The target was an exonuclease domain-containing protein from Onchocercidae.

Target sequence: MLYYCVTALFLSSALKRDIIGEPFQKVQAEVHKLLSGRIVVGHSLKNDFKVLSLSHTRKMTRDTARYLPFRKLLNVSRTPSLKLLAKQLLGIDIQNGEHDSIIDARVAMRLYVLNRKQWENDVRRFGNR

Starting antibody Fv, with heavy (HC) and light (LC) chains each numbered sequentially: VH: QVQLQQSGPELVRPGVSVKISCKGSGYSLKKAETHWVKQSHAESLEWIGVIAPGLGKINYNQKFKDKATMTVDISSSTAYLELARLTSEDSAIYYCARYMGLEFETMYWGQGTLVTVSS VL: DIVMTQTPKFLLVSAGDKVTITCKASQSVMEFLTWYQQKPGQSPKLLIYYGSNRHTGVPDRFTGSGYGTDFTFTISTVQAEDLAVYFCQQEGDEPYTFGGGTKVEIK

Predicted structure:
């Protein structure tokens, strides 16, 4: 399975092409093709899918904003920010100025990869939350 | 400017324990995960385990479960590897490595700590 | 444990030659494969992460490819400074095992 953060893929694609102002439909089609049949890893993915007018099945998403064990580790009931997760769970400061979607995607991927065994076991036993 | 500084080489007798330190620079590195790797010779790298204090995670390679103990002092940003009941087979270079830095694309490695077990 | 079979074990090449190293995993590690370079007397240095992504500052002559079980690392035009042992490591499942290494020497 391939892992992508939608925000990272979108911004990375735009930055690498030097084609700012590509039609929305072309960007949407490329993202859809990249995500098809893949597990997507990210933070607050619902917002990204909404902006792109795309859907992706719940069982094929891994959203660090929704992963319950992280909320338990932080002792919070509200949806944690990626900045908070990075600081409290990895000990690093991100978004100390401009947001960098590539760094954000890498942080989300690192949180998933480091917890992947437990996360996938939880999905299998309790469903994707 | 992320750097990992390990403690110096150890020359010890069989049956003794050693404790290797790995200190990271920068305050934000205190909760970063630390991996430990054994290099017995130029072409033999073995993953010992990972400790991630922010996640409450300590996972050992089963091979090292009864040999190695990983701990972290969060206040000093220092990870430790303790090796128990040393034998000549434990003679190796031991590395710490951390996934850290703003890019998260690389693992930074310490300089290594040579452990020599001699009779 | 996932066994990483790395080949070849040794290469003696001339400057300017193409070097190709493969790692095969005993089960899928998806894209979670890293390539390291270890020069004599030094710690390992990460060159390629997630199968194909060059770390910042790594020269373009170093490339990685693959997914699942079969991974390839290439030095397109080897230089004298590339003398090292090269390792793959998988992070698909614990323990995060390494390949047996490839020693590259330059004539």
């Amino acid at each position: 399975m391939l892992y992508y953060c939608v925000t990272a893929l979108f911004l990375s694609s735009a930055l690498k092409r030097d084609i700012i102002g590509e039609p929305f439909q072309k960007v949407q089609a490329e993202v859809h093709k990249l995500l098809s049949g893949r597990i997507v890893v990210g933070h607050s993915l619902k917002n990204d899918f909404k902006v792109l007018s795309l859907s992706h099945t719940r069982k094929m998403t891994r959203d660090t904003a929704r992963y319950l064990p992280f909320r338990k580790l932080l002792n919070v009931s509200r949806t944690p920010s990626l900045k908070l997760l990075a600081k409290q769970l990895l000990g690093i400061d991100i978004q100390n100025g401009e947001h960098d979607s590539i760094i954000d995607a890498r942080v989300a991927m690192r949180l998933y990869v480091l917890n992947r065994k437990q996360w996938e076991n939880d999905v299998r036993r309790f469903g994707n939350r | 400017q992320v750097q990992l500084q390990q403690s110096g080489p150890e020359l010890v007798r069989p049956g003794v324990s050693v404790k290797i330190s790995c200190k990271g620079s920068g305050y934000s590195l205190k909760k970063a995960e630390t991996h430990w790797v054994k290099q017995s010779h130029a072409e033999s790298l073995e993953w010992i385990g990972v400790i991630a204090p922010g996640l409450g995670k300590i996972n050992y390679n089963q091979k090292f479960k009864d040999k190695a103990t990983m701990t972290v002092d969060i206040s000093s940003s220092t990870a430790y590897l303790e090796l128990a009941r040393l034998t000549s087979e434990d003679s190796a270079i031991y590395y710490c490595a951390r996934y850290m830095g703003l890019e998260f694309e690389t693992m930074y490695w310490g300089q290594g700590t040579l452990v020599t077990v001699s009779s | 444990d996932i066994v990483m079979t790395q080949t070849p074990k040794f290469l003696l090449v001339s400057a300017g030659d193409k070097v190709t190293i493969t790692c095969k995993a005993s089960q899928s590690v998806m894209e979670f494969l890293t390539w390291y370079q270890q020069k004599p007397g030094q710690s390992p240095k990460l060159l390629i992460y997630y199968g194909s992504n060059r770390h910042t500052g790594v020269p373009d002559r170093f490339t990685g490819s693959g997914y699942g079980t079969d991974f390839t690392f290439t030095i397109s035009t080897v230089q004298a400074e590339d003398l090292a042992v090269y390792f793959c490591q998988q992070e698909g499942d614990e323990p995060y095992t390494f390949g047996g290494g490839t020693k590259v020497e330059i004539k």

All structures and binding outcomes here were predicted by computation, not measured.

The first design changed HC lysine 31 to tryptophan, HC leucine 55 to tyrosine, HC tyrosine 99 to glutamine and LC glycine 92 to glutamate. On the target, Lys31 had touched Gln88 and Gly91, Leu55 had rested against Leu89, Leu114 and Asn115, Tyr99 had met Arg110, and Gly92's backbone had hydrogen-bonded to Arg116. The design ranked far lower, so the starting antibody remained the parent. No reliable pose emerged to single out a cause.

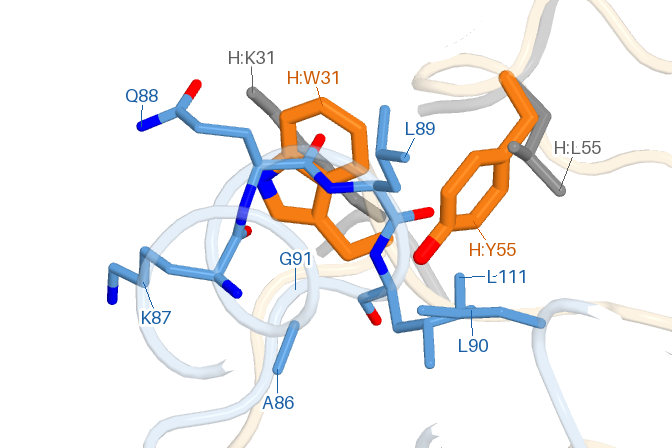
HC lysine 31 to tryptophan and leucine 55 to tyrosine, overlaid on the parent's pose near target Gln88 and Leu89, with old side chains gray, new ones orange and target residues blue. The close-ups each come from a single predicted structure, whose polar contacts are dashed; the description keeps to bonds found in a majority of the models.

Next came LC phenylalanine 32 to tyrosine, at a ring lying against target Met109, Val113 and Arg116. This was predicted to be helpful and was kept. Tyr32 retained only Met109, but the antibody shifted, gaining hydrogen bonds from HC His35 to target Arg110 and from HC Lys57 to target Gln118. HC Asn59 took over Lys57's bond to the target's Leu114 backbone, while HC Ala32 lost its bond to Leu90. The benefit probably came from this repositioning.

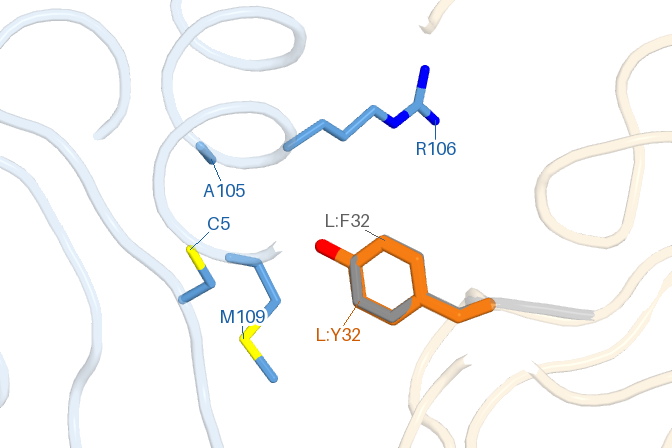
LC phenylalanine 32 to tyrosine, beside target Arg106 and Met109.

HC methionine 100 to valine was paired with HC glutamate 103 to tyrosine. Met100 had lacked a lasting contact, whereas Glu103 had touched target Ile103 and formed a salt bridge with Arg106. Expected to be a stronger binder, this design became the parent. Both new side chains met target Ile92, and Tyr103 hydrogen-bonded to the neighboring Asp93 backbone. Covering the hydrophobic isoleucine may have outweighed the lost salt bridge, though neither substitution was tested alone.

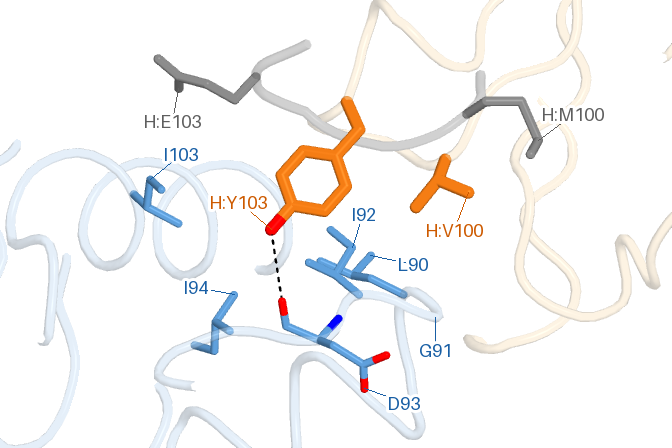
HC methionine 100 to valine and glutamate 103 to tyrosine, near target Ile92 and Asp93.

The following design combined HC glycine 54 to alanine, HC lysine 57 to valine, LC glycine 92 to leucine and LC aspartate 93 to phenylalanine. Both glycines had only grazed the target, Lys57 had leaned on its Asn115, and Asp93 had formed a salt bridge with its Arg116. The set was predicted to stabilize the complex, and all four were carried forward. Ala54 settled against target Leu89, Leu92's backbone hydrogen-bonded to target Arg116, and Phe93 lay against target Tyr4 and Arg116, while Val57 made little contact. Added nonpolar packing plausibly helped, but the credit could not be divided.

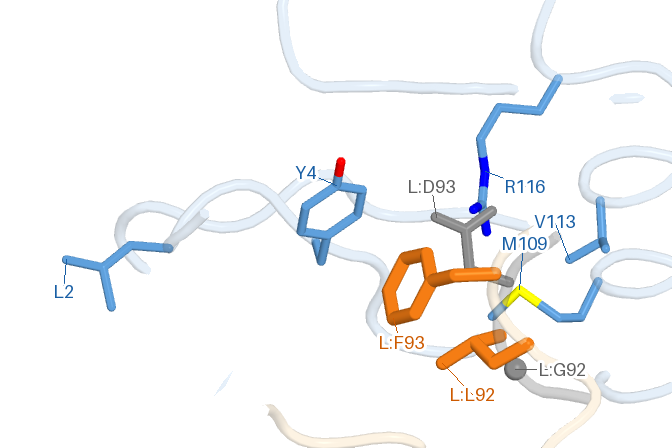
LC glycine 92 to leucine and aspartate 93 to phenylalanine, near target Tyr4 and Arg116.

HC glycine 101 to tryptophan put a large ring where the parent had just brushed target Leu90 and Ile92. It ranked about the same and was not kept. Trp101 reached target Ile92, Arg106, Val107 and Arg110, but HC Leu102 lost its hold on Ile92. The tryptophan seemed to compete for a surface its neighbor already covered.

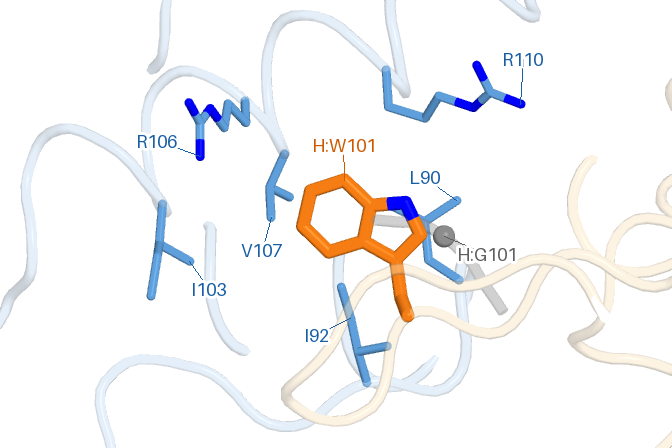
HC glycine 101 to tryptophan, among target Ile92, Arg106, Val107 and Arg110.

Another design changed HC valine 57 to alanine and LC glutamate 94 to lysine. Val57 had skimmed target Leu114 and Asn115, and Glu94 had held no consistent contact. By the model, this version was far less likely to bind, and it was dropped. Ala57 still skimmed Leu114, and Lys94 gained a hydrogen bond to the target's Val113 backbone, so the contacts did not explain the fall. Repulsion between the lysine and the site's arginines was one possibility.

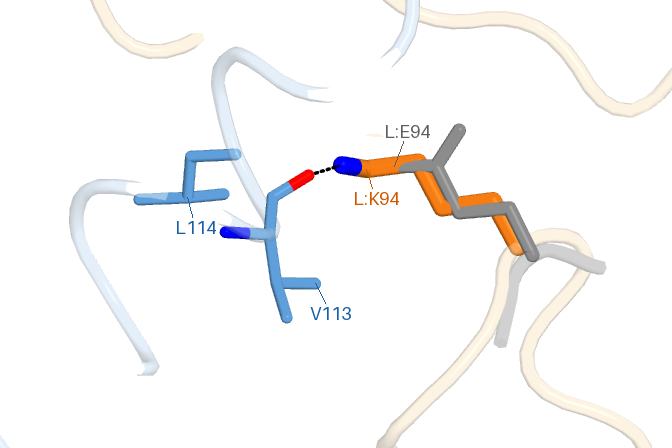
LC glutamate 94 to lysine, beside target Val113 and Leu114.

LC phenylalanine 93 to valine removed the ring resting on target Tyr4 and Arg116. The substitution was predicted to be harmless but no improvement, so the parent stayed. Val93 only brushed Arg116, suggesting that the ring's packing was dispensable.

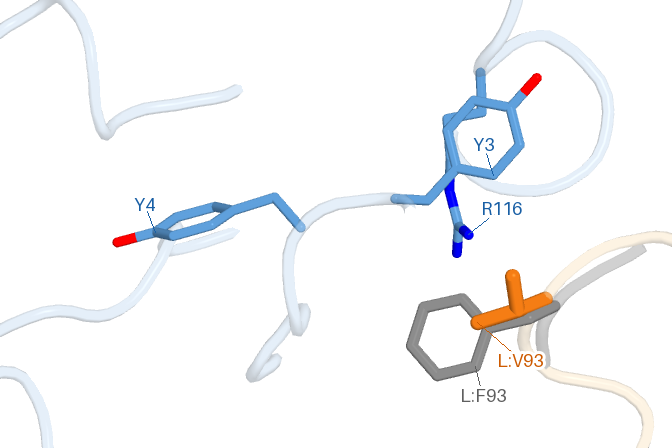
LC phenylalanine 93 to valine, near target Tyr4 and Arg116.

LC phenylalanine 93 to tyrosine instead added a hydroxyl to that same ring. The ranking hardly moved, and phenylalanine remained. Tyr93 kept target Arg116 and traded Tyr4 for Leu2, apparently an even exchange.

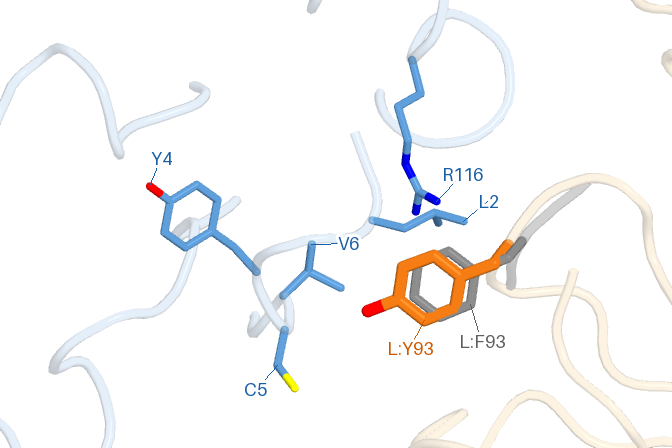
LC phenylalanine 93 to tyrosine, near target Leu2, Tyr4 and Arg116.

HC glutamate 33 to glutamine came with HC glycine 101 to glutamate. Glu33 had formed a salt bridge with target Arg110 and touched Leu114, while Gly101 had sat lightly by target Leu90 and Ile92. The design was expected to bind about as well as the parent, which stayed. Gln33 kept Leu114 and hydrogen-bonded to the Leu90 backbone, perhaps offsetting the lost salt bridge. Glu101 found no regular partner.

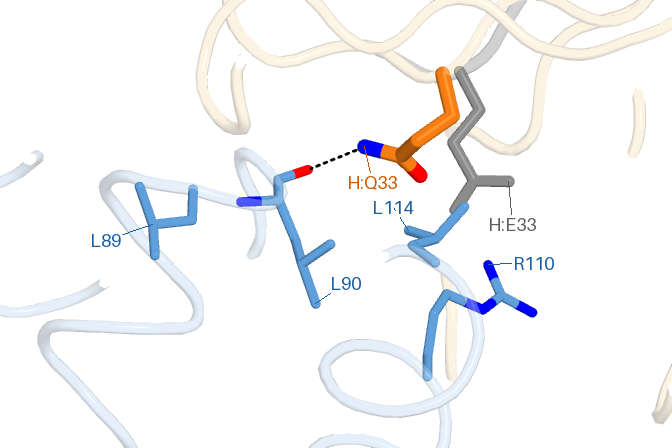
HC glutamate 33 to glutamine, among target Leu90, Arg110 and Leu114.

HC alanine 54 to tyrosine was then combined with HC glycine 101 to tryptophan. Ala54 had nestled against target Leu89, and Gly101 had grazed target Leu90 and Ile92. The pair was predicted to be harmful and was discarded. Trp101 again covered the Ile92 patch, but Tyr54 made only glancing contacts, and HC Lys31 lost its hydrogen bond to the target's Lys87 backbone. Since Trp101 alone had been neutral, the bulk of Tyr54 was the likelier problem.

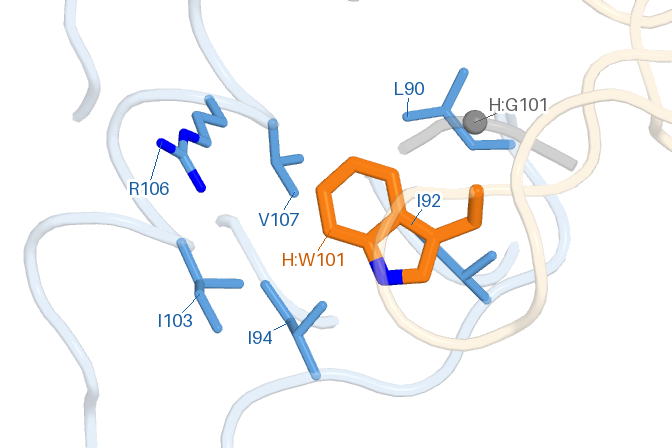
HC glycine 101 to tryptophan, near target Ile92, Ile103, Arg106 and Val107.

The next design changed HC leucine 55 to aspartate, HC leucine 102 to tryptophan, LC glutamate 31 to tyrosine and LC glutamate 94 to tyrosine. Leu55 had covered target Leu89 and Leu114, and Leu102 had spanned target Ile92, Arg106, Val107 and Arg110. Glu31 had formed a salt bridge with Arg106, while Glu94 had no stable partner. Expected to be a much weaker binder, the design was set aside. Its pose was uncertain, but disturbing two hydrophobic contacts and a charge pair together may have been too costly.

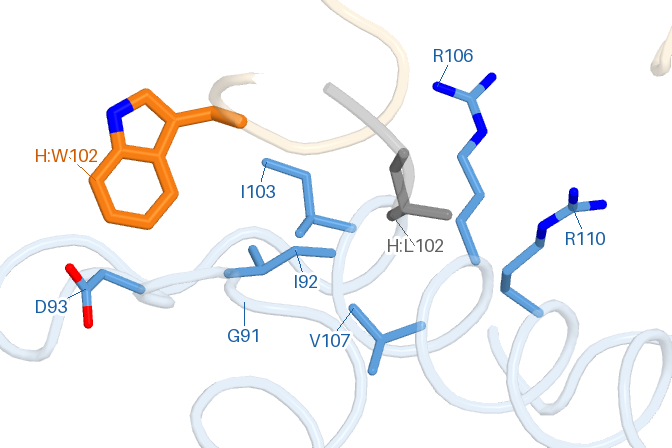
HC leucine 102 to tryptophan, overlaid on the parent's pose near target Ile92 and Arg106.

LC glutamate 91 to proline replaced a residue in faint contact with target Arg110 and Val113. It ranked lower and was not adopted. Pro91 still grazed Arg110, but LC Leu92 lost its backbone bond to target Arg116, and LC Phe93 left target Tyr4. Proline's rigid ring probably reshaped the loop, and losing the negative charge may also have mattered.

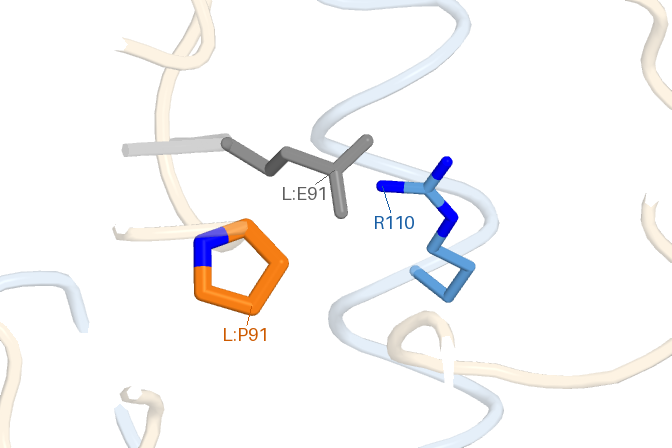
LC glutamate 91 to proline, beside target Arg110.

HC leucine 55 to isoleucine and HC tyrosine 103 to glutamate were joined by LC tyrosine 32 to arginine and LC glutamate 91 to arginine. On the target, Leu55 had met Leu89 and Leu114, Tyr103 had covered Ile92, Tyr32 had touched Met109, and Glu91 had brushed Arg110 and Val113. The combination was predicted to destabilize the complex severely, and the parent stood. No dependable pose was found, although two new arginines seemed a poor match for an arginine-rich surface.

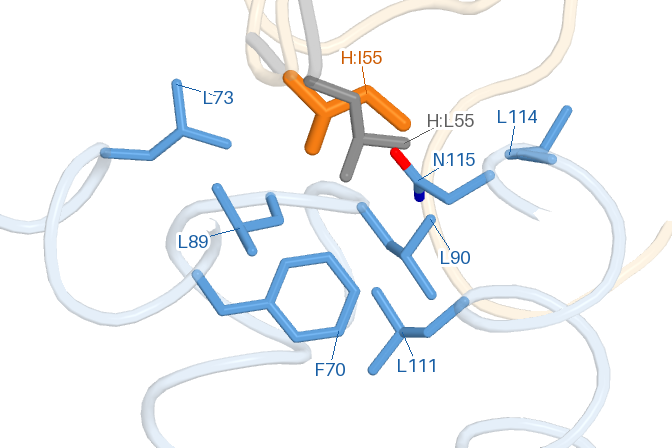
HC leucine 55 to isoleucine, overlaid on the parent's pose near target Leu89 and Leu114.

LC phenylalanine 93 to histidine accompanied LC tyrosine 96 to phenylalanine. Phe93 had rested on target Tyr4 and Arg116, and Tyr96 had skimmed target Arg110, Val113 and Leu114. The design ranked about level with the parent and did not replace it. His93 hydrogen-bonded to Arg116 and Phe96 settled onto Val113, perhaps balancing the packing given up.

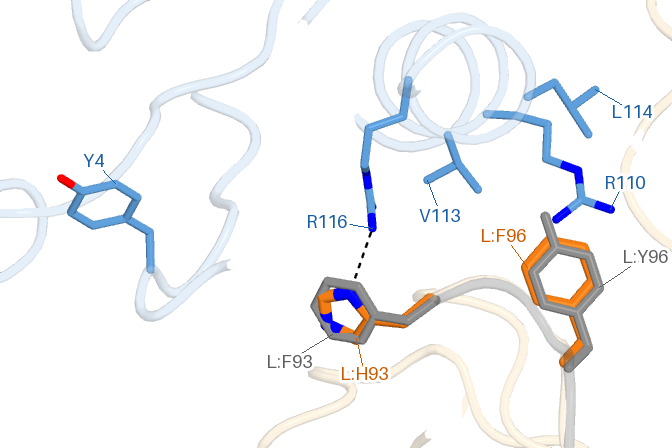
LC phenylalanine 93 to histidine and tyrosine 96 to phenylalanine, near target Val113 and Arg116.

The best design overall was the fourth, which ranked far higher than the start and had a confidently predicted interface. It carried HC Ala54, Val57, Val100 and Tyr103, with LC Tyr32, Leu92 and Phe93.

Final sequence: VH: QVQLQQSGPELVRPGVSVKISCKGSGYSLKKAETHWVKQSHAESLEWIGVIAPALGVINYNQKFKDKATMTVDISSSTAYLELARLTSEDSAIYYCARYVGLYFETMYWGQGTLVTVSS VL: DIVMTQTPKFLLVSAGDKVTITCKASQSVMEYLTWYQQKPGQSPKLLIYYGSNRHTGVPDRFTGSGYGTDFTFTISTVQAEDLAVYFCQQELFEPYTFGGGTKVEIK

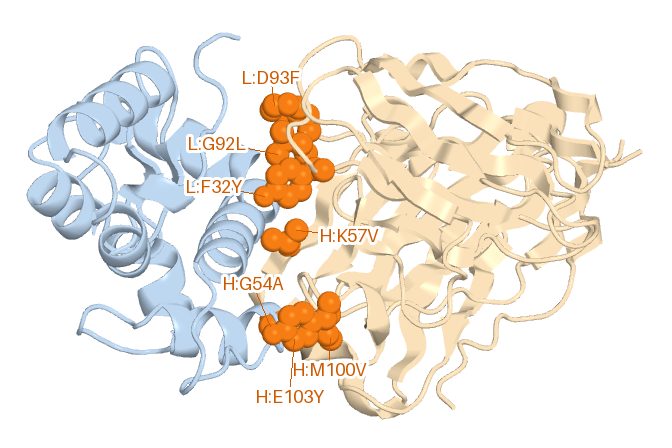
The final complex, with the target pale blue, the binder pale orange and substituted side chains as orange spheres.

The predictions favored nonpolar cover for two target patches: a small HC Ala54 with HC Leu55 at Leu89 and Leu114, and HC Leu102 with an aromatic HC Tyr103 around Ile92. They also favored LC Tyr32 against target Met109, the only substitution shown to help alone. Target arginines were met by LC Glu31 (Arg106), the LC Leu92 backbone (Arg116) and HC Glu33 (Arg110), although glutamine was tolerated at HC 33 in one pairing. LC 93 accepted varied side chains, and extra bulk at HC 101 added nothing.

The predictions argued against proline at LC 91. Less certainly, because these came with other substitutions, they disfavored a large ring at HC 54, replacing HC Leu55, and positive charges at LC 32, 91 or 94.